# Reshaping a minibinder against an EthD domain-containing protein

A methionine projected from a helix of the target, an EthD domain-containing protein, offering a hydrophobic foothold beside an arginine and a neighbouring strand. An 88-residue helical minibinder lay across this site. All structures and binding effects described here were computed, not measured.

Target sequence: MRYDLTPATSEDPVTKIVWLLKKSDHLTTEEFQDWWLHSHAPHARKAPGLKRYVINFARQVDDLAGRPTTPCDWDGVAEQWFDDDEALNAAYSRPVSSDIRADTMAHVSRLERIIVREIDIEPIPDS

Starting binder: GGYYDFLLKILPPAVQDDQKRAFRIGDYFMIVEALELMLDAMEKNPDPEAMDALAKAAEDVLKNGPSPEDRKRAQDILDEIAEIRRRQ

A model of the two together, with the target as the first chain:
Amino acid sequence: MRYDLTPATSEDPVTKIVWLLKKSDHLTTEEFQDWWLHSHAPHARKAPGLKRYVINFARQVDDLAGRPTTPCDWDGVAEQWFDDDEALNAAYSRPVSSDIRADTMAHVSRLERIIVREIDIEPIPDS
Amino acid sequence: GGYYDFLLKILPPAVQDDQKRAFRIGDYFMIVEALELMLDAMEKNPDPEAMDALAKAAEDVLKNGPSPEDRKRAQDILDEIAEIRRRQ
């Protein structure tokens, strides 16, 4: 699979789905992260038309700009890129085996998704 | 109703606690995941009582699910149950 980073114009949106995941209550964070990296991701990365796949594990920082942080209820975020909505739909229309579905359901208690249009805003460089 | 309690009992033990929560709070995405798992079981070994409970749960999602996607998935489950019954 070729990952193409060739710049697109602001008129050429990239289709992206973002998943929010909550681990099953009986898992430790370490067990959930290990399952995601070593059991789930090897299957998920095979989705047809998938161009990029990023896993984001939630982590806690004590302080952000002088304000104490509130723990997030989500345990991680998956980001997946496709060429267009048709490719996304085709990937998600394929049957998932019962074993893979049951395995995911045994490790994830909650899923939310956002289908997004990603717009890359270049920061203003420091002088 | 009692059809959710029935479905919880036939789900794999590893998923039952999370699915009990999903049914209680109306997490329709996770509910539909469970219904599709059970539909696969009905394809392989049809059971009229289980299919009745599955159909009732799918009808609940169709009526009360806020997501058009979840409602479409629920309708597809109902259509497949009807097809399984015709093959019996």
């Amino acid at each position: 699979m070729r990952y193409d980073l060739t710049p697109a114009t602001s008129e050429d949106p990239v289709t992206k789905i973002v998943w929010l995941l909550k681990k099953s209550d009986h898992l430790t964070t370490e067990e959930f992260q290990d399952w995601w990296l070593h059991s789930h991701a090897p299957h998920a990365r095979k989705a047809p038309g998938l161009k990029r796949y990023v896993i984001n594990f939630a982590r806690q920082v004590d302080d952000l700009a002088g304000r104490p942080t509130t723990p997030c209820d989500w345990d991680g975020v998956a980001e997946q890129w496709f060429d267009d909505d048709e490719a996304l739909n085709a990937a998600y229309s394929r049957p998932v085996s019962s074993d893979i579905r049951a395995d995911t359901m045994a490790h994830v208690s909650r899923l939310e998704r956002i289908i997004v249009r990603e717009i890359d805003i270049e920061p203003i460089p420091d002088s | 109703g009692g059809y959710y309690d029935f479905l919880l009992k036939i789900l794999p033990p590893a998923v039952q606690d999370d699915q009990k929560r999903a049914f209680r709070i109306g997490d329709y995405f996770m509910i539909v995941e469970a219904l599709e798992l059970m539909l696969d079981a009905m394809e392989k070994n049809p059971d009229p009582e289980a299919m009745d409970a599955l159909a009732k749960a799918a009808e609940d999602v169709l009526k009360n699910g806020p997501s058009p996607e979840d409602r479409k998935r629920a309708q597809d489950i109902l259509d497949e149950i009807a097809e399984i019954r015709r093959r019996q």

The binder's second and third helices surrounded that methionine, Met105, with Val15, Gln19, Glu33 and Leu37. Binder Phe29 and Met30 rested on the target strand running from Ser109 to Arg113.

## L37Y

The L37Y variant's predicted affinity sank below that of the starting design. Leu37, on the binder's third helix, had nestled among target Ser98, Arg101, Ala102 and Met105. Tyrosine gave no reliable bound structure, perhaps because its ring was too large for that space.

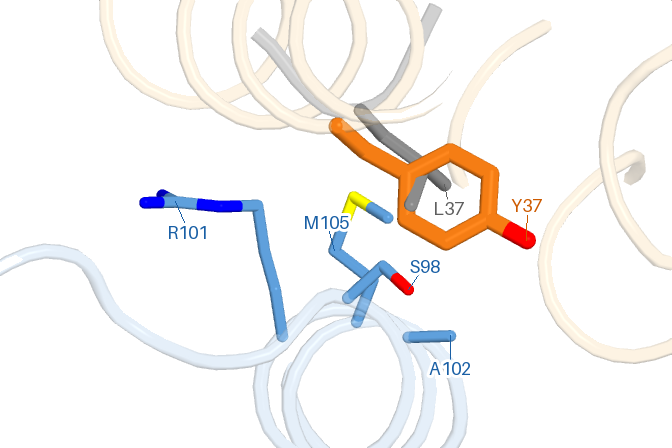
L37Y beside target Ser98, Arg101, Ala102 and Met105, with the old side chain gray, the new one orange and target residues blue. Dashes in these pictures mark polar contacts in a single prediction; the discussion ignores those that don't recur across predictions.

## A34V

Bearing A34V, the binder was predicted to bind far less strongly. Its Ala34 had only grazed target Met105, and the variant could not be placed with confidence. Valine's branched side chain may have crowded the interface or strained the third helix.

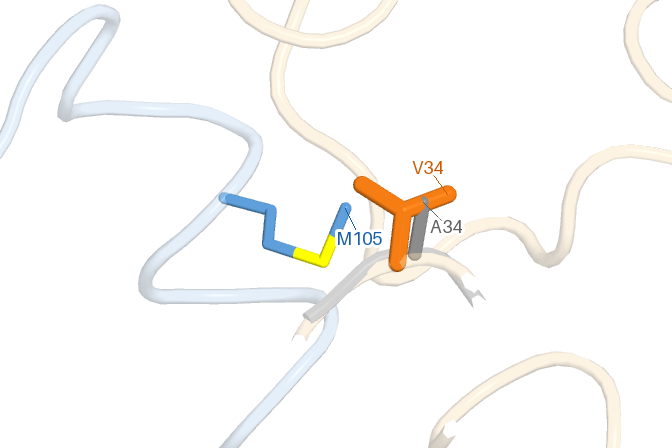
A34V, overlaid on the earlier pose, near target Met105.

## Q19S and M30N

Together, Q19S and M30N made the binder far inferior in modelled binding. Binder Gln19 had lain against target Met105, and Met30 against target Ser109, Arg110 and Leu111. No dependable complex emerged. Shorter polar side chains plausibly covered these surfaces poorly, though neither change could be blamed alone.

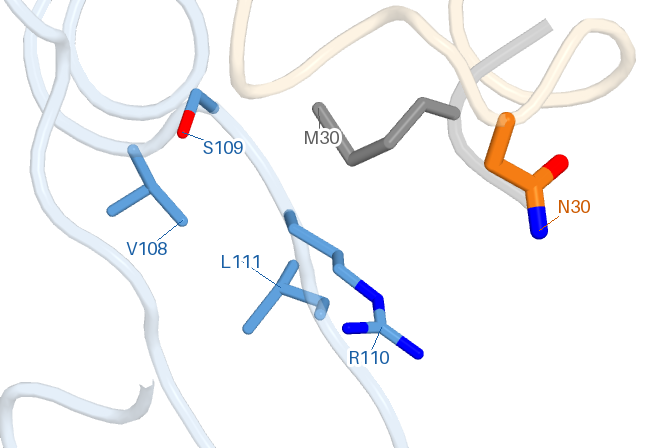
M30N, overlaid on the earlier pose, beside target Val108 through Leu111.

## E36L

E36L was predicted to leave the binder much better able to bind. On its third helix, Glu36 had both touched target Arg101 and formed a salt bridge with it; leucine kept only the packing. Arginine's hydrocarbon stem can accept a nonpolar partner, and leucine probably avoided the cost of stripping water from a carboxylate. This became the best design so far.

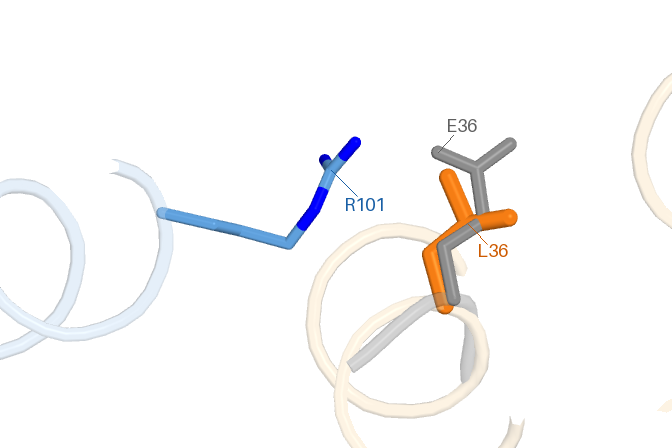
E36L beside target Arg101.

## A14S and E69Y

Modelling suggested that A14S with E69Y hindered recognition of the target. Binder position 14 only brushed target Ala106, before and after. On the binder's fifth helix, Tyr69 replaced a salt bridge to target Arg113 with packing, the likelier source of the loss.

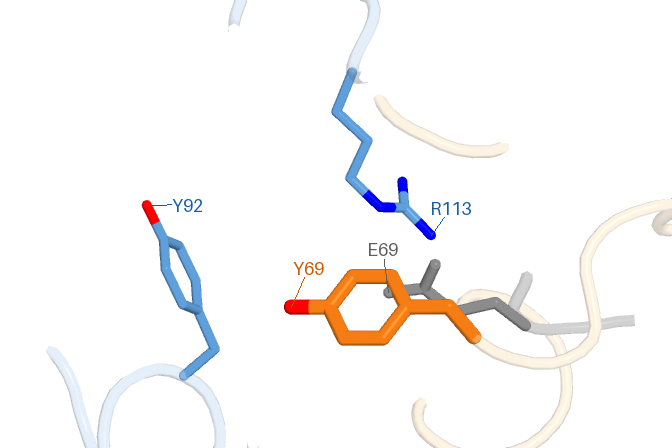
E69Y near target Tyr92 and Arg113.

## V15T, M30S and E69T

What V15T, M30S and E69T did was sharply reduce predicted binding. Binder Val15 had touched target Met105 and Ala106, Met30 had covered target Leu111, and Glu69 had paired with target Arg113. The small polar replacements yielded no trustworthy arrangement, possibly because both hydrophobic surface and charge were lost.

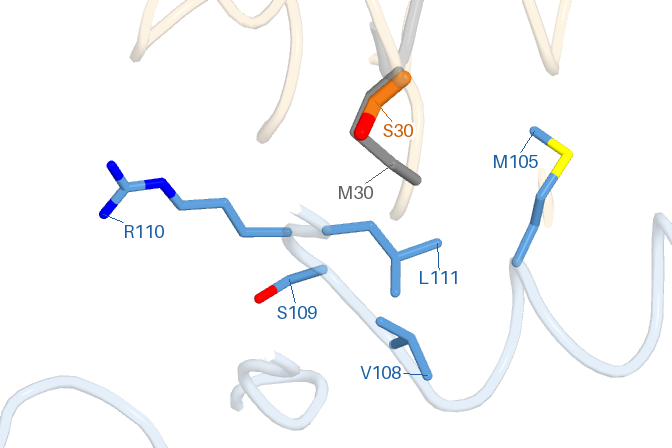
M30S, overlaid on the earlier pose, near target Met105 and Val108 through Leu111.

## F29D

The F29D variant's computed affinity fell far below that of the best design so far. Binder Phe29 had leaned on target Trp19, Leu111 and Arg113, and with aspartate the binder's placement became uncertain. This version of the binder apparently relied on the ring's packing.

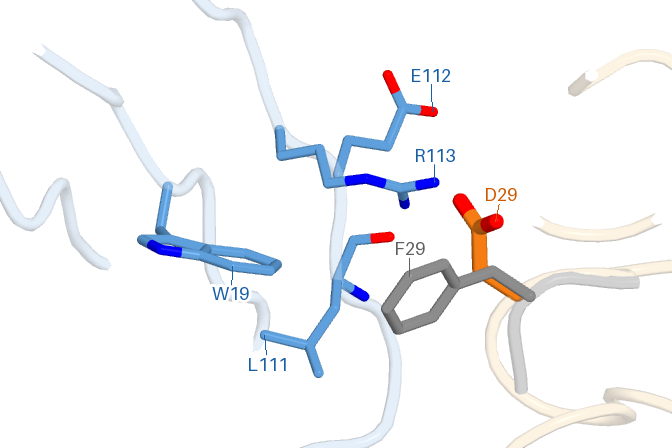
F29D near target Trp19, Leu111, Glu112 and Arg113.

## D27Q, F29M and R73A

With D27Q, F29M and R73A, the binder was expected to bind much more weakly. The changes altered a loop residue skimming target Ser109 and Arg110, replaced the binder's Phe29 ring, and removed a positive charge near target Arg101. Any relief of repulsion seemed insufficient, but no reliable complex was available to show why.

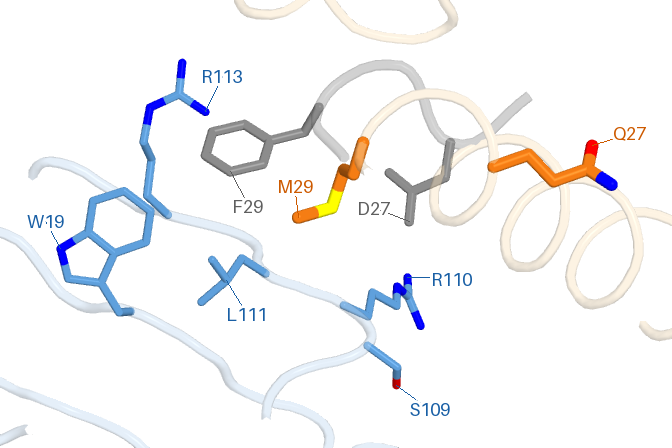
F29M and D27Q, overlaid on the earlier pose, near target Trp19, Ser109, Arg110, Leu111 and Arg113.

## D18N, M38A and S67K

In predicted binding, D18N, M38A and S67K made the binder superior to the best design so far. On its second helix, Asn18 kept the hydrogen bond to target Ser24 and added bonds to the target backbone at Met105 and Val108. Unlike aspartate, asparagine can donate to backbone carbonyls.

In a binder loop, Ser67 had scarcely reached target Arg113, whereas Lys67 formed a salt bridge with target Glu112. Binder position 38 made no lasting contact either way. All three changes were carried forward.

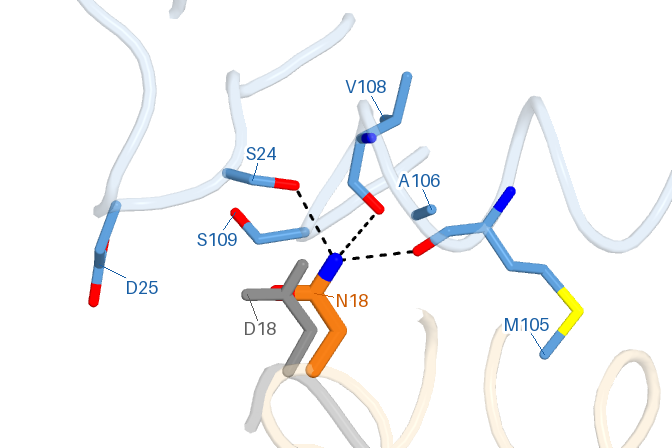
D18N among target Ser24, Met105, Val108 and Ser109.

## N18M, L36E and K63R

N18M, L36E and K63R were computed to leave the binder far less able to bind, with no convincing bound structure. Methionine lacked the hydrogen-bonding amide of binder Asn18, and L36E reversed an earlier gain beside target Arg101; either could have hurt. Binder Lys63 had made no stable target contact.

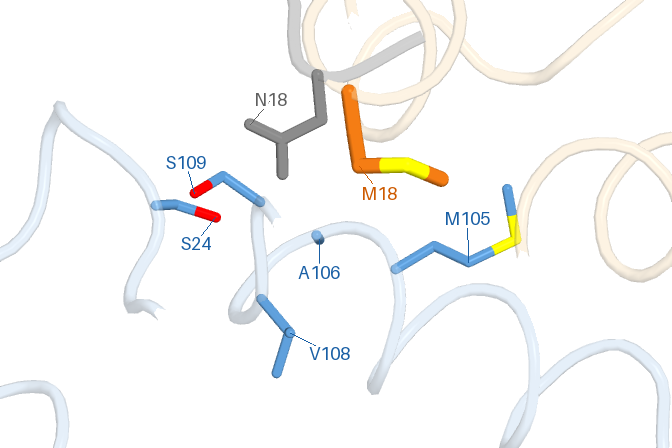
N18M near target Ser24, Met105, Val108 and Ser109.

## D27N and F29D

The model suggested that D27N with F29D impaired recognition. Binder Asn27 turned a glancing contact into hydrogen bonds with target Glu112 and the Leu111 backbone. Binder Asp29 gained a salt bridge and a backbone hydrogen bond with target Arg113, but lost target Trp19 and approached the like-charged Glu112. Those costs may have outweighed the new bonds.

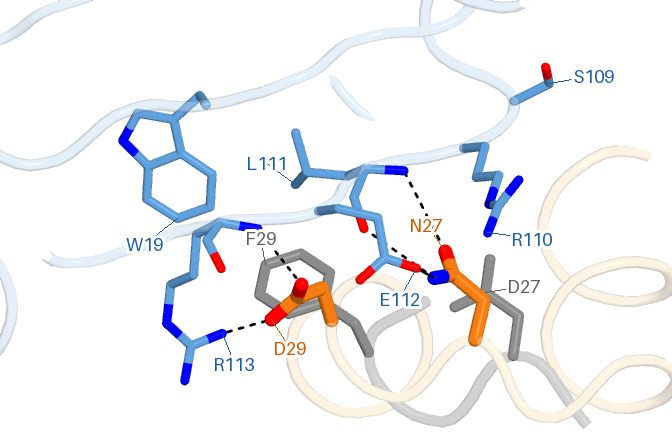
F29D and D27N beside target Trp19 and Ser109 through Arg113.

## V15Y, A34S and E69R

The effect of V15Y, A34S and E69R was a steep drop in predicted binding. Binder Val15 had fitted against target Ala102, Met105 and Ala106, while Ala34 and Glu69 lightly touched target Met105 and Arg113, respectively. With no dependable placement, crowding by tyrosine and repulsion between arginines remained conjectures.

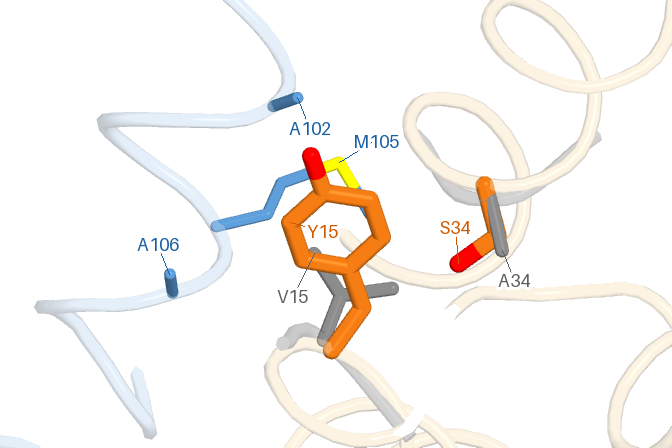
V15Y and A34S near target Ala102, Met105 and Ala106.

## N18K, F29L and L37D

With N18K, F29L and L37D, modelled affinity sank far below the best design so far. The binder lost its Asn18 amide and Phe29 ring, and acquired a charge where Leu37 had met target Ala102 and Met105. Any of these might explain why no credible complex appeared.

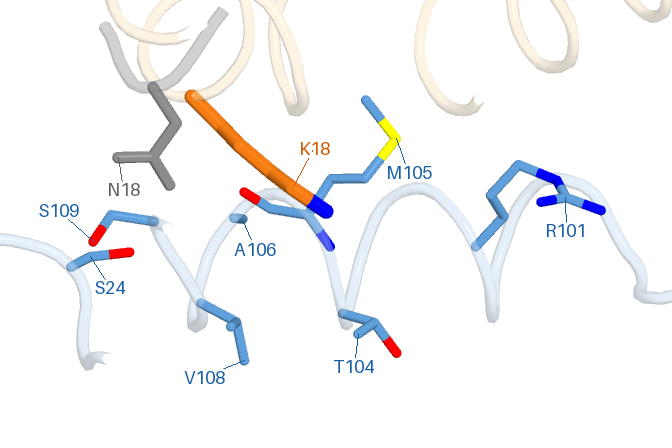
N18K, overlaid on the earlier pose, near target Ser24, Met105, Val108 and Ser109.

## Q19A and D27N

Bearing Q19A and D27N, the binder was predicted to bind more strongly. Its Ala19 retained little of glutamine's contact with target Met105, but its Asn27 again bonded to target Glu112 and the Leu111 backbone. Binder Met30 gained packing along the strand and Arg21 paired with target Asp25, while binder Leu37 lost Met105 and Lys67 lost its salt bridge. A better grip on the strand may have tipped the balance. Both changes were kept.

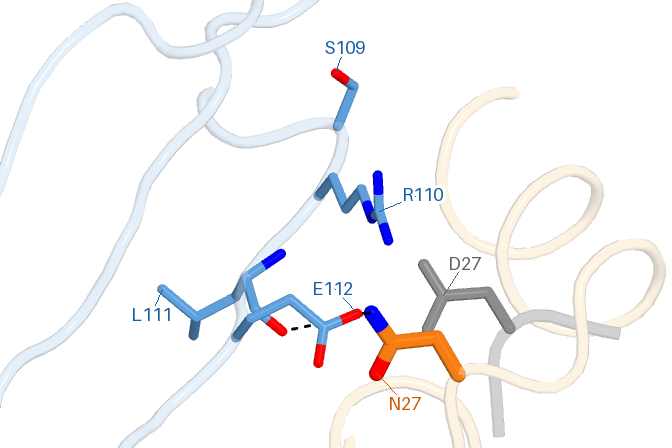
D27N beside target Ser109 through Glu112.

## N18M, R21Y and N27L

In computed binding, N18M, R21Y and N27L made the binder far inferior. Its Met18 touched target Met105 and Ser109 without asparagine's hydrogen bonds, Tyr21 gave up the salt bridge to target Asp25, and Leu27 merely brushed target Glu112. This region appeared to need polar partners more than hydrophobic bulk.

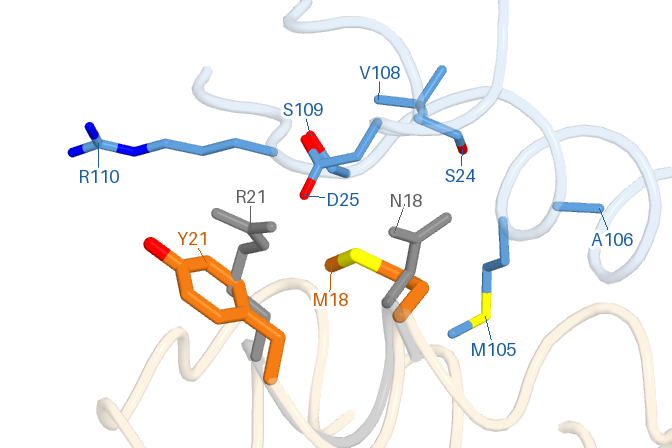
N18M and R21Y near target Ser24, Asp25, Met105 and Ser109.

## A14E and D70S

A14E with D70S was expected to leave the binder less able to bind. Binder Glu14 made fuller contact with target Ala106 than alanine had, but Ser70 lost aspartate's salt bridge to target Arg113. That loss, with reduced packing elsewhere on the strand, plausibly dominated.

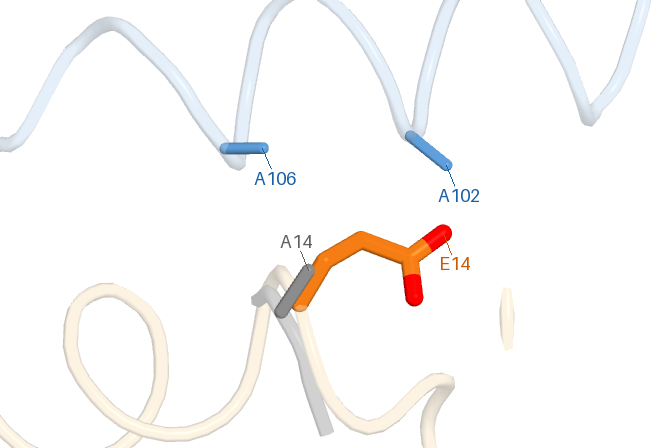
A14E near target Ala102 and Ala106.

## N27D, L36W and E69L

Modelling indicated that N27D, L36W and E69L hindered recognition. Binder Asp27 lost the hydrogen bonds to target Leu111 and Glu112, and Leu69 lost the salt bridge to target Arg113. Binder Trp36 lay against target Arg101 as leucine had, so its own effect was unclear.

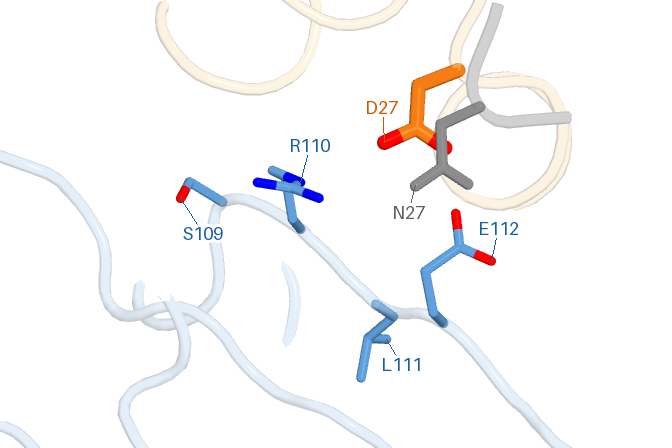
N27D beside target Ser109 through Glu112.

## L36D and D70S

What L36D and D70S did was greatly reduce modelled binding. Binder Asp36 gained a salt bridge with target Arg101, while Ser70 again lost target Arg113. The drop exceeded that of the other D70S variant, suggesting once more that an acid suited position 36 poorly despite the charge pairing.

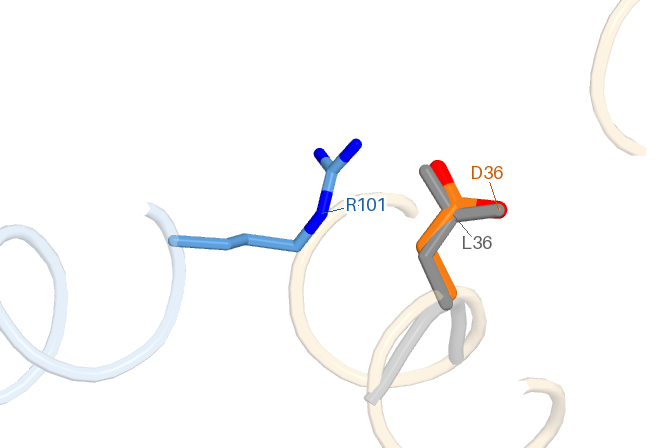
L36D beside target Arg101.

## F29D, G65A and E69D

With F29D, G65A and E69D, predicted affinity rose above the best design so far. Binder Asp29 traded packing on target Trp19, Tyr92, Leu111 and Arg113 for a hydrogen bond to the Arg113 backbone, while sitting near the target's negative Glu112. Binder Asp69 kept the Arg113 salt bridge, and loop position 65 still made no steady contact.

The contacts did not readily explain the gain. Since F29D had fared poorly before, its effect probably depended on the surrounding sequence; alanine, for instance, may have stiffened the loop. All three changes were kept.

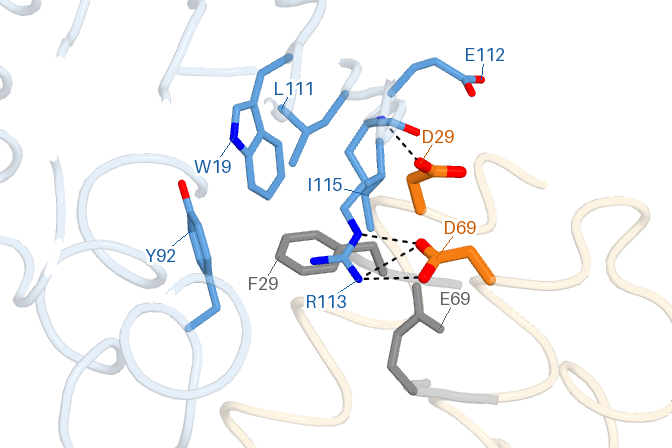
F29D and E69D near target Trp19, Tyr92, Leu111, Glu112 and Arg113.

## The accumulated changes

That variant was the best overall, with far stronger predicted binding than the start and a confidently modelled interface. It carried D18N, Q19A, D27N, F29D, E36L, M38A, G65A, S67K and E69D.

Final binder: GGYYDFLLKILPPAVQDNAKRAFRIGNYDMIVEALLLALDAMEKNPDPEAMDALAKAAEDVLKNAPKPDDRKRAQDILDEIAEIRRRQ

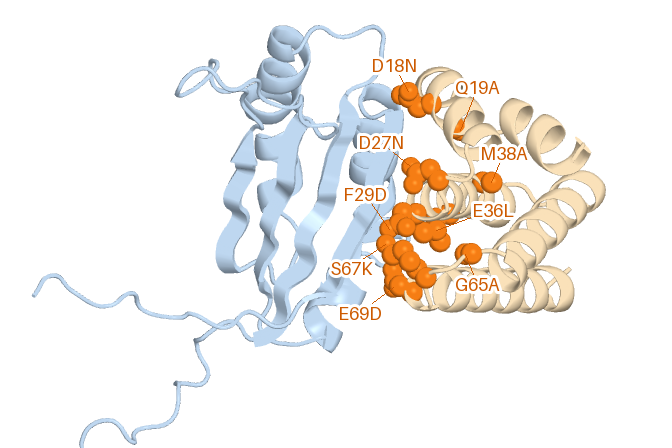
The final complex, with the target pale blue, the binder pale orange and side chains that differ from the start as orange spheres.

## What this target wanted from a binder

Against the target helix bearing Arg101 and Met105, the predictions favored compact nonpolar binder residues: Val15, Ala34, Leu36 and Leu37, with Met30 reaching across to the strand. Leucine at position 36 was the only gain isolated as a single change.

Around the strand, they favored asparagines at binder positions 18 and 27, hydrogen bonding to the target backbone, and acids at 69 and 70 near target Arg113. In the final model, binder Lys67 also paired with target Glu112, and binder Asp40, Glu43 and Glu80 with target Arg94. Binder position 29 was conditional: phenylalanine was preferred in earlier backgrounds, and aspartate came out ahead only in a later one, alongside Ala65 and Asp69.

The predictions argued against extra bulk at binder positions 34 and 37 and acids at 36. Less directly, because those changes came in groups, they also disfavored short polar residues at 30 and hydrophobic replacements for the asparagines at 18 and 27.